# Shaping a minibinder for a Panacea domain protein

The starting design is a 70-residue minibinder with three helices, set against an antitoxin SocA-like Panacea domain-containing protein from Microbacteriaceae.

Target: MTTAMTAASYLLTKSLTGDMQLQKLLYYSQAWHLAWTGRPLFDDTIEAWQKGPVVRCVWIDNKRGHIQPDKDGTGLSAYETDVINAVYETYGRHGGAALSGFTHVESPWIEAREGLDANAASRRPISRKTILKCMTRKSIHGDKLTPKPPAPQRDASDAQRFTAAADRQGAKWAETFAELRLR

Starting binder: MTEEQRDVFLEYVFDKARESGDDVSAVPEPPEEIIELADKAIYDNDLKSGAEIALAALELFLEAEEEANQ

The two are predicted to dock like this:
């Protein structure tokens, strides 16, 4: 786990199209890290601002020019870097306004703003559980804006355990699953 | 992999069963077989195929419970 500031410092080494894009790429980096690992990329709160999700300390420091780009990604693991890169590959061609629009039709931002006018200022936190649910559904449905996950960091004992259990269920239900696929 | 990923995935599968008209009250807890299918799907990061398979298995468990209660 890292910090939003560390992730932002790494993102700033990429070709960005403005301050709003930085915030949305940071949000989607957190969102997909949650979806792929069940754990947050960073503990920093993401707030449901009018124009979409924002990490406030990063917004303030970026406006002041206090975030130094760090191409080495100091403070990021290899996996965390791969997550940020995968998110940038999918979302980075969209400007901040387009990315803001995507967040406005997704449950994490919508639910955090429940009962507010569209133009209301808010610092309400966006729920990590709602983010996980949203991205899990996107993965299941195969939505267009679904990044390719990086290679997971896997424990060999977990691999053996989960594969053996699933193989038992696959063998137990093989004829039934083949029949269901034909329907 | 975390219990929260499993819980969110299984919630989706049970919600899909409810949306299709199934009465899931006969299976108040996910059967071990469904849990194992969910864990595999998350581990493989193949949630689309995994959800389809888990839902099919859940619907067979629900059908069996319904017939046992007649």
């Amino acid at each position: 786990m890292t910090t939003a500031m560390t992730a932002a410092s790494y993102l700033l080494t990429k070709s960005l199209t403005g301050d709003m894009q930085l915030q949305k790429l940071l949000y989607y980096s957190q969102a997909w890290h949650l979806a792929w690992t069940g754990r947050p990329l960073f503990d920093d709160t993401i707030e449901a601002w009018q124009k979409g999700p924002v990490v406030r300390c990063v917004w303030i420091d970026n406006k002041r020019g206090h975030i130094q780009p760090d191409k080495d990604g100091t403070g990021l693991s290899a996996y965390e870097t791969d997550v940020i890169n995968a998110v940038y590959e999918t979302y980075g061609r969209h400007g901040g306004a387009a990315l803001s629009g995507f967040t406005h039709v997704e449950s994490p931002w919508i639910e955090a703003r429940e009962g507010l006018d569209a133009n209301a200022a808010s610092r309400r936190p966006i729920s990590r559980k709602t983010i996980l649910k949203c991205m899990t559904r996107k993965s299941i449905h195969g939505d267009k804006l679904t990044p390719k996950p990086p290679a997971p960091q896997r424990d060999a004992s977990d691999a053996q355990r989960f594969t053996a259990a699933a193989d038992r269920q696959g063998a137990k239900w093989a004829e039934t699953f083949a029949e269901l696929r034909l329907r | 992999m975390t219990e929260e990923q499993r819980d969110v995935f299984l919630e989706y599968v049970f919600d899909k069963a409810r949306e299709s008209g199934d009465d899931v009250s006969a299976v108040p807890e996910p059967p071990e077989e469904i849990i194992e299918l969910a864990d595999k799907a998350i581990y493989d990061n193949d949630l689309k195929s995994g959800a389809e398979i888990a839902l099919a298995a859940l619907e067979l468990f629900l059908e069996a419970e319904e017939e046992a209660n007649q």

The binder's first helix lies along the target from L132 to H141, its second meets F162 to Q169, and its third reaches I140, W173 and L180. All structures, and all verdicts on whether binding rises, falls or holds, are computed rather than measured.

## Mutant 1

Q: What happens with Q5→Y in helix 1 and F61→I in helix 3?

A: Predicted binding is much weaker, and no reliable pose emerges. In the starting design, Q5 hydrogen-bonds to the target backbone at A35 and W36, while F61 rests on target W173. Losing either could be responsible.

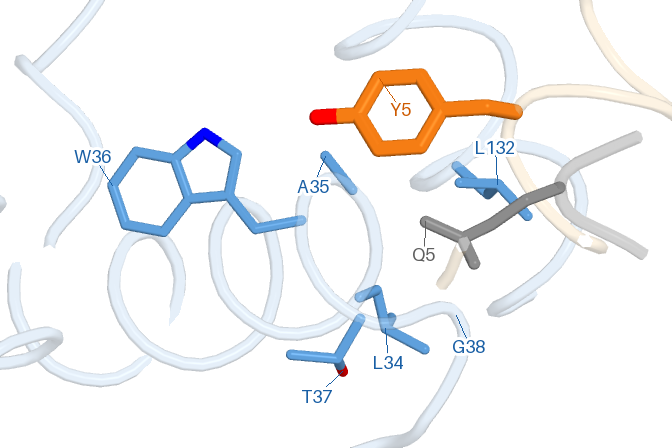
Q5→Y (old side chain gray, new orange) is overlaid on the earlier pose near target A35 and W36 (blue). Throughout, dashed lines are the polar contacts of just the one model drawn; the text follows the consensus of the predictions, so the two can differ.

## Mutant 2

Q: How about L37→Q in helix 2 with L47→P in helix 3?

A: The modelled interaction gets far weaker, leaving the placement uncertain. Binder L37 normally packs against target Q169, and L47 grazes T136, S139 and I140. Proline may disrupt helix 3, though the polar glutamine could also contribute.

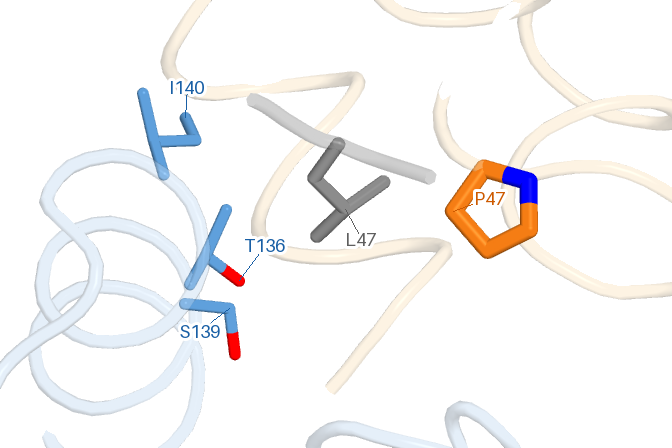
L47→P is overlaid on the earlier pose beside target T136, S139 and I140.

## Mutant 3

Q: What follows from N45→Y in a loop, together with F61→M?

A: This mutant is predicted to bind much worse and has no dependable pose. The original N45 touches target P149, where tyrosine may be too bulky. F61's ring also disappears from beside target W173, so the cause stays open.

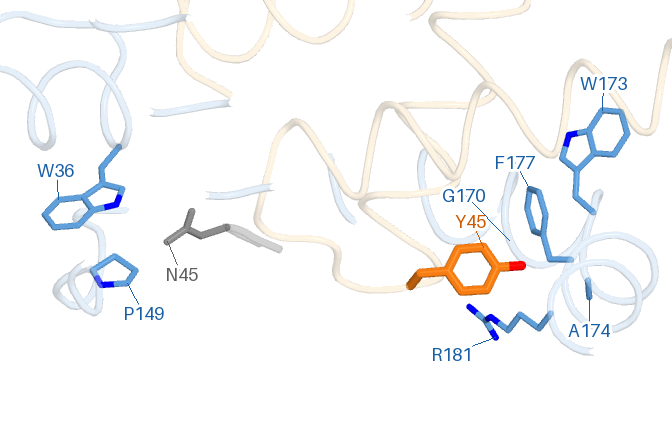
N45→Y is overlaid on the earlier pose with target W36, P149 and W173.

## Mutant 4

Q: What does E36→I do in helix 2?

A: Predicted binding is stronger. The glutamate forms a salt bridge with target R168 and a hydrogen bond with Q169; isoleucine gives up both and packs against A166 and Q169. Nonpolar contact seems worth more here, perhaps because exposed charges already interact well with water. This becomes the current lead.

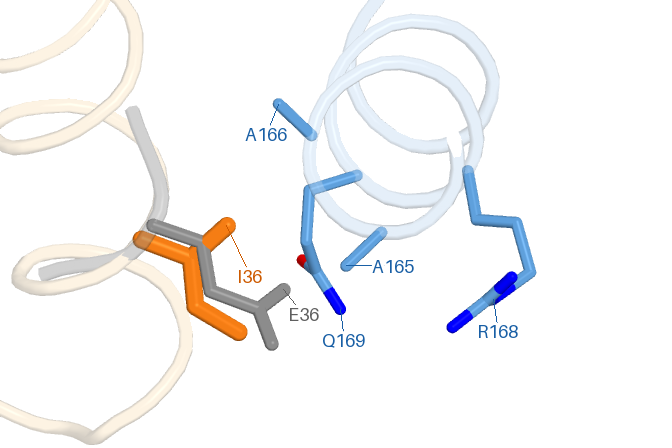
E36→I is shown with target A165, A166, R168 and Q169.

## Mutant 5

Q: How does the lead respond to E11→Y in helix 1 and A56→G in helix 3?

A: It is predicted to bind far worse, with no trustworthy pose. Tyrosine cannot reproduce E11's salt bridge to target K133. A56 has no lasting contact with the target, but glycine could loosen its helix.

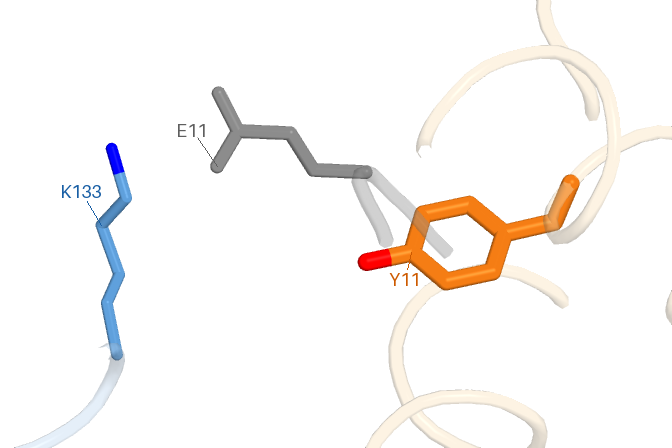
E11→Y is overlaid on the earlier pose beside target K133.

## Mutant 6

Q: What comes of Y43→L in helix 2 plus I53→A in helix 3?

A: Predicted binding is about the same. Y43 lies against target R154, A159 and F162, whereas leucine meets D158 and F162, suggesting the ring is dispensable. Neither residue at binder position 53 steadily touches the target. The lead is unchanged.

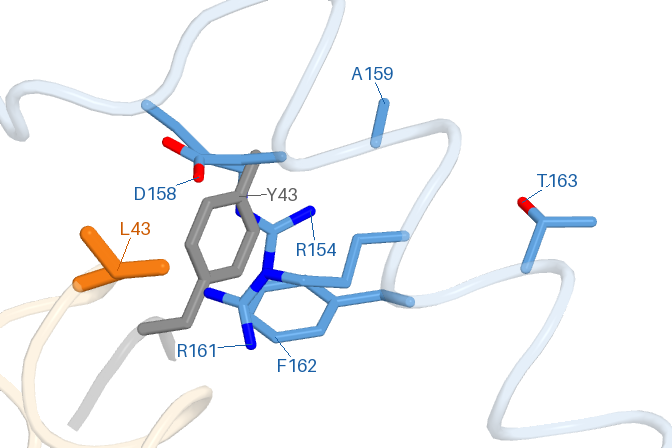
Y43→L is shown with target R154, D158, A159 and F162.

## Mutant 7

Q: And Q5→L on its own?

A: The modelled interaction gets much weaker, and the binder cannot be placed with confidence. Leucine is close to glutamine in size but lacks its amide, so the hydrogen bonds to the backbone of target A35 and W36 probably matter greatly.

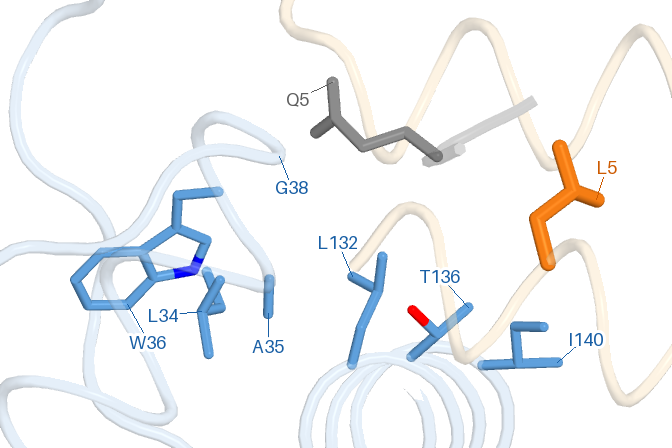
Q5→L is overlaid on the earlier pose near target A35, W36 and G38.

## Mutant 8

Q: What is the effect of L47→W?

A: The mutant is predicted to bind worse. Leucine packs against target I140, and tryptophan adds T136 and S139, so broader contact does not explain the result. Binder R6 now sits near target R161, hinting that the larger ring shifts the binder and brings like charges together.

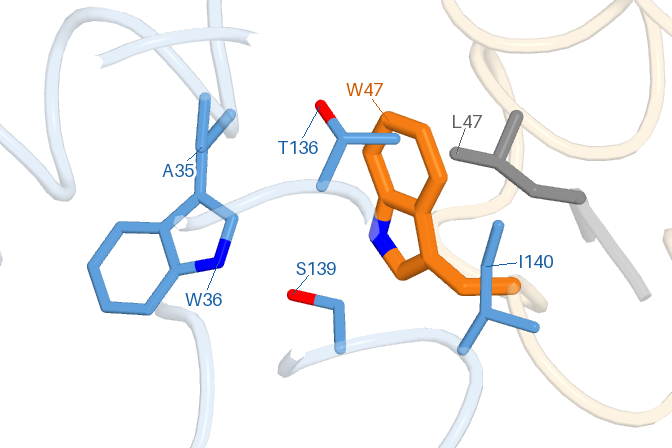
L47→W is shown with target T136, S139 and I140.

## Mutant 9

Q: What about S49→T and A57→K, both in helix 3?

A: Predicted binding is far weaker. In the lead, A57 sits against target W173; lysine merely brushes T176. Binder F9 also loses target I140, although I36 gains A165. A long, charged side chain may fit poorly here, but threonine could disturb the helix even though position 49 makes no sustained target contact.

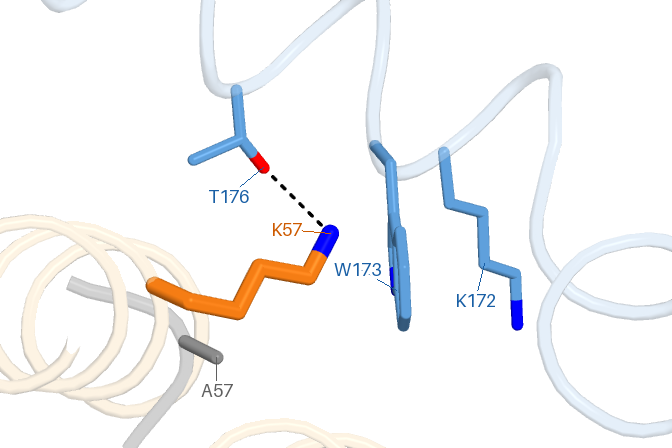
A57→K is shown with target K172, W173 and T176.

## Mutant 10

Q: How do Y12→I in helix 1 and E33→M in helix 2 fare?

A: The modelled interaction gets stronger. I12 gives up tyrosine's packing and hydrogen bond with target H141, keeps R137 and I140, and adds T136. E33 only skims target Q169 and W173, while methionine settles against W173 and F177, a plausible match for those rings. Binder E32 also gains a hydrogen bond to target Q169, and I36 reaches A165. The credit cannot be divided, and both replacements enter the current lead.

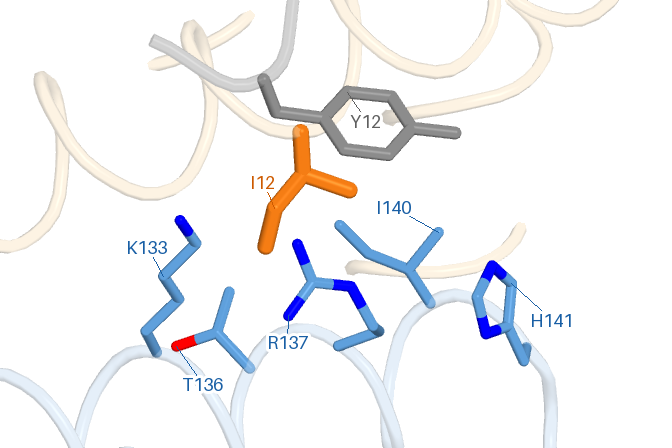
Y12→I is shown with target T136, R137, I140 and H141.

## Mutant 11

Q: What if Q5→T is paired with A57→L?

A: Predicted binding is much weaker, with no settled pose. Threonine is polar but probably too short to make glutamine's bonds to the target backbone. Leucine may also crowd the spot where A57 now meets target L180.

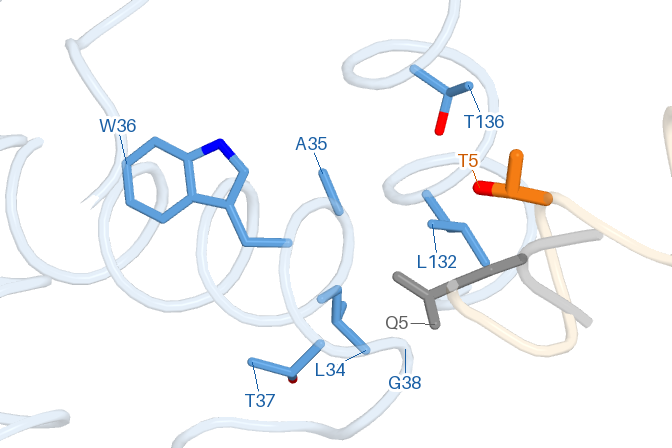
Q5→T is overlaid on the earlier pose near target A35, W36 and T37.

## Mutant 12

Q: What does T2→E do at the binder's N-terminus?

A: The modelled interaction gets weaker. Threonine rests on target G38 and R39, but glutamate finds no steady partner despite that arginine. Binder M1 takes over those contacts, and Q5 loses its bond to target W36. T2 may help hold Q5 in position.

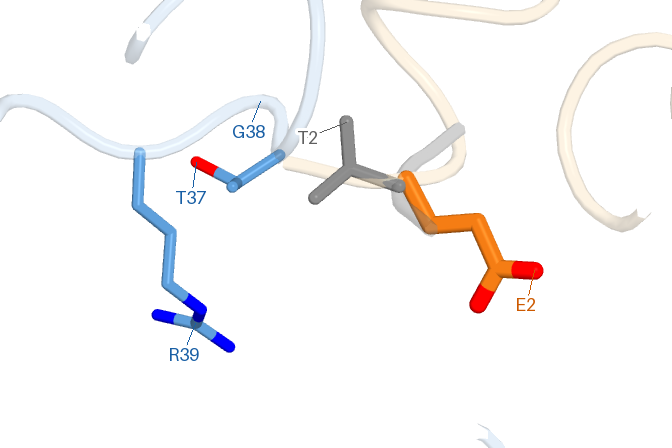
T2→E is shown with target T37, G38 and R39.

## Mutant 13

Q: What happens when K16→I in helix 1 accompanies Y43→L?

A: This mutant is predicted to bind better. K16 touches target I140, whereas I16 packs against H141. L43 gives up tyrosine's contact with target F162 and its bond to the D155 backbone, keeps D158, and forms a backbone hydrogen bond with R154. Binder I36 and K40 now meet F162. Mutant 6 hints that K16→I supplies the gain, but neither replacement is tested alone. Both join the current lead.

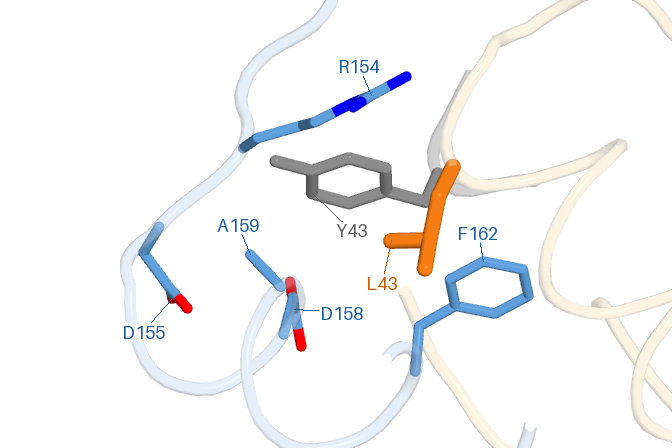
Y43→L is shown with target R154, D155, D158 and F162.

## Mutant 14

Q: Where do D15→K in helix 1 and N45→S lead?

A: Predicted binding is far weaker, and the pose is unresolved. D15 pairs with target R137, so lysine would likely turn attraction into repulsion. Serine may also lose N45's contact with target P149.

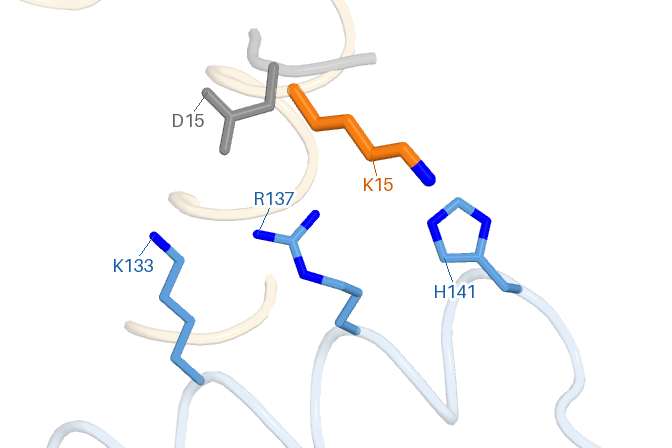
D15→K is overlaid on the earlier pose with target K133, R137 and H141.

## Mutant 15

Q: What results from T2→L with I12→E?

A: The design is predicted to bind worse. L2 leaves target G38 and R39 and barely reaches D158 and R161. E12 gains a salt bridge to target R137 and a hydrogen bond to H141, but stops packing on K133 and T136. Binder D15 loses its own bridge to R137, possibly through competition. The Q5 bond to target W36 and the L43 bond to R154 also vanish, while N45 gains W36. Either replacement could be responsible.

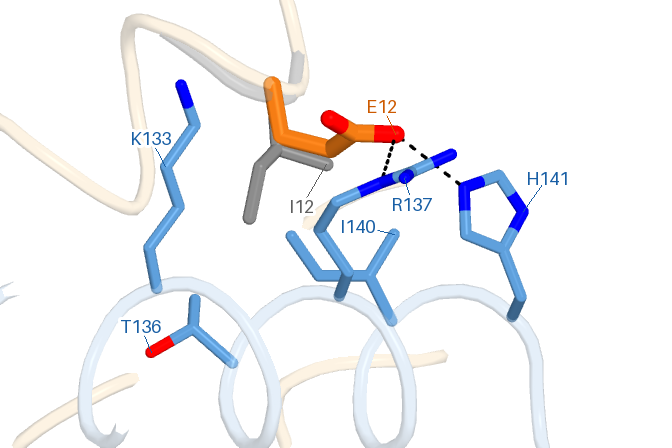
I12→E is shown with target K133, T136, R137 and H141.

## What this target wants

The best design is mutant 13, which carries Y12→I, K16→I, E33→M, E36→I and Y43→L and is predicted to bind far better than the start.

Final binder: MTEEQRDVFLEIVFDIARESGDDVSAVPEPPEMIIILADKAILDNDLKSGAEIALAALELFLEAEEEANQ

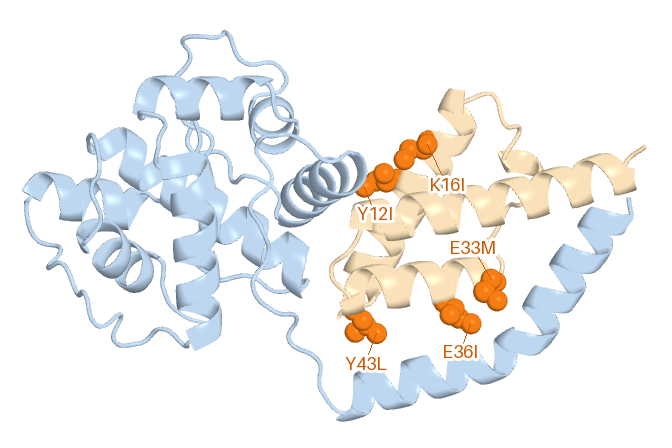
The final complex shows the target in pale blue, the binder in pale orange and the changed side chains as orange spheres.

The predictions favor nonpolar side chains at binder position 36, against target F162, A165, A166 and Q169, and, on evidence from paired replacements, at 12 and 16 along T136 to H141 and at 33 beside W173. Leucine serves at 43 and is preferred to tryptophan at 47.

They also favor keeping particular polar residues: Q5 for the target backbone at A35 and W36, T2 beside G38 and R39, and probably the acidic E11 and D15 facing K133 and R137. Less certainly, since these changes come only in pairs, they argue against enlarging A57, replacing N45 or F61, and putting proline or glycine into helix 3.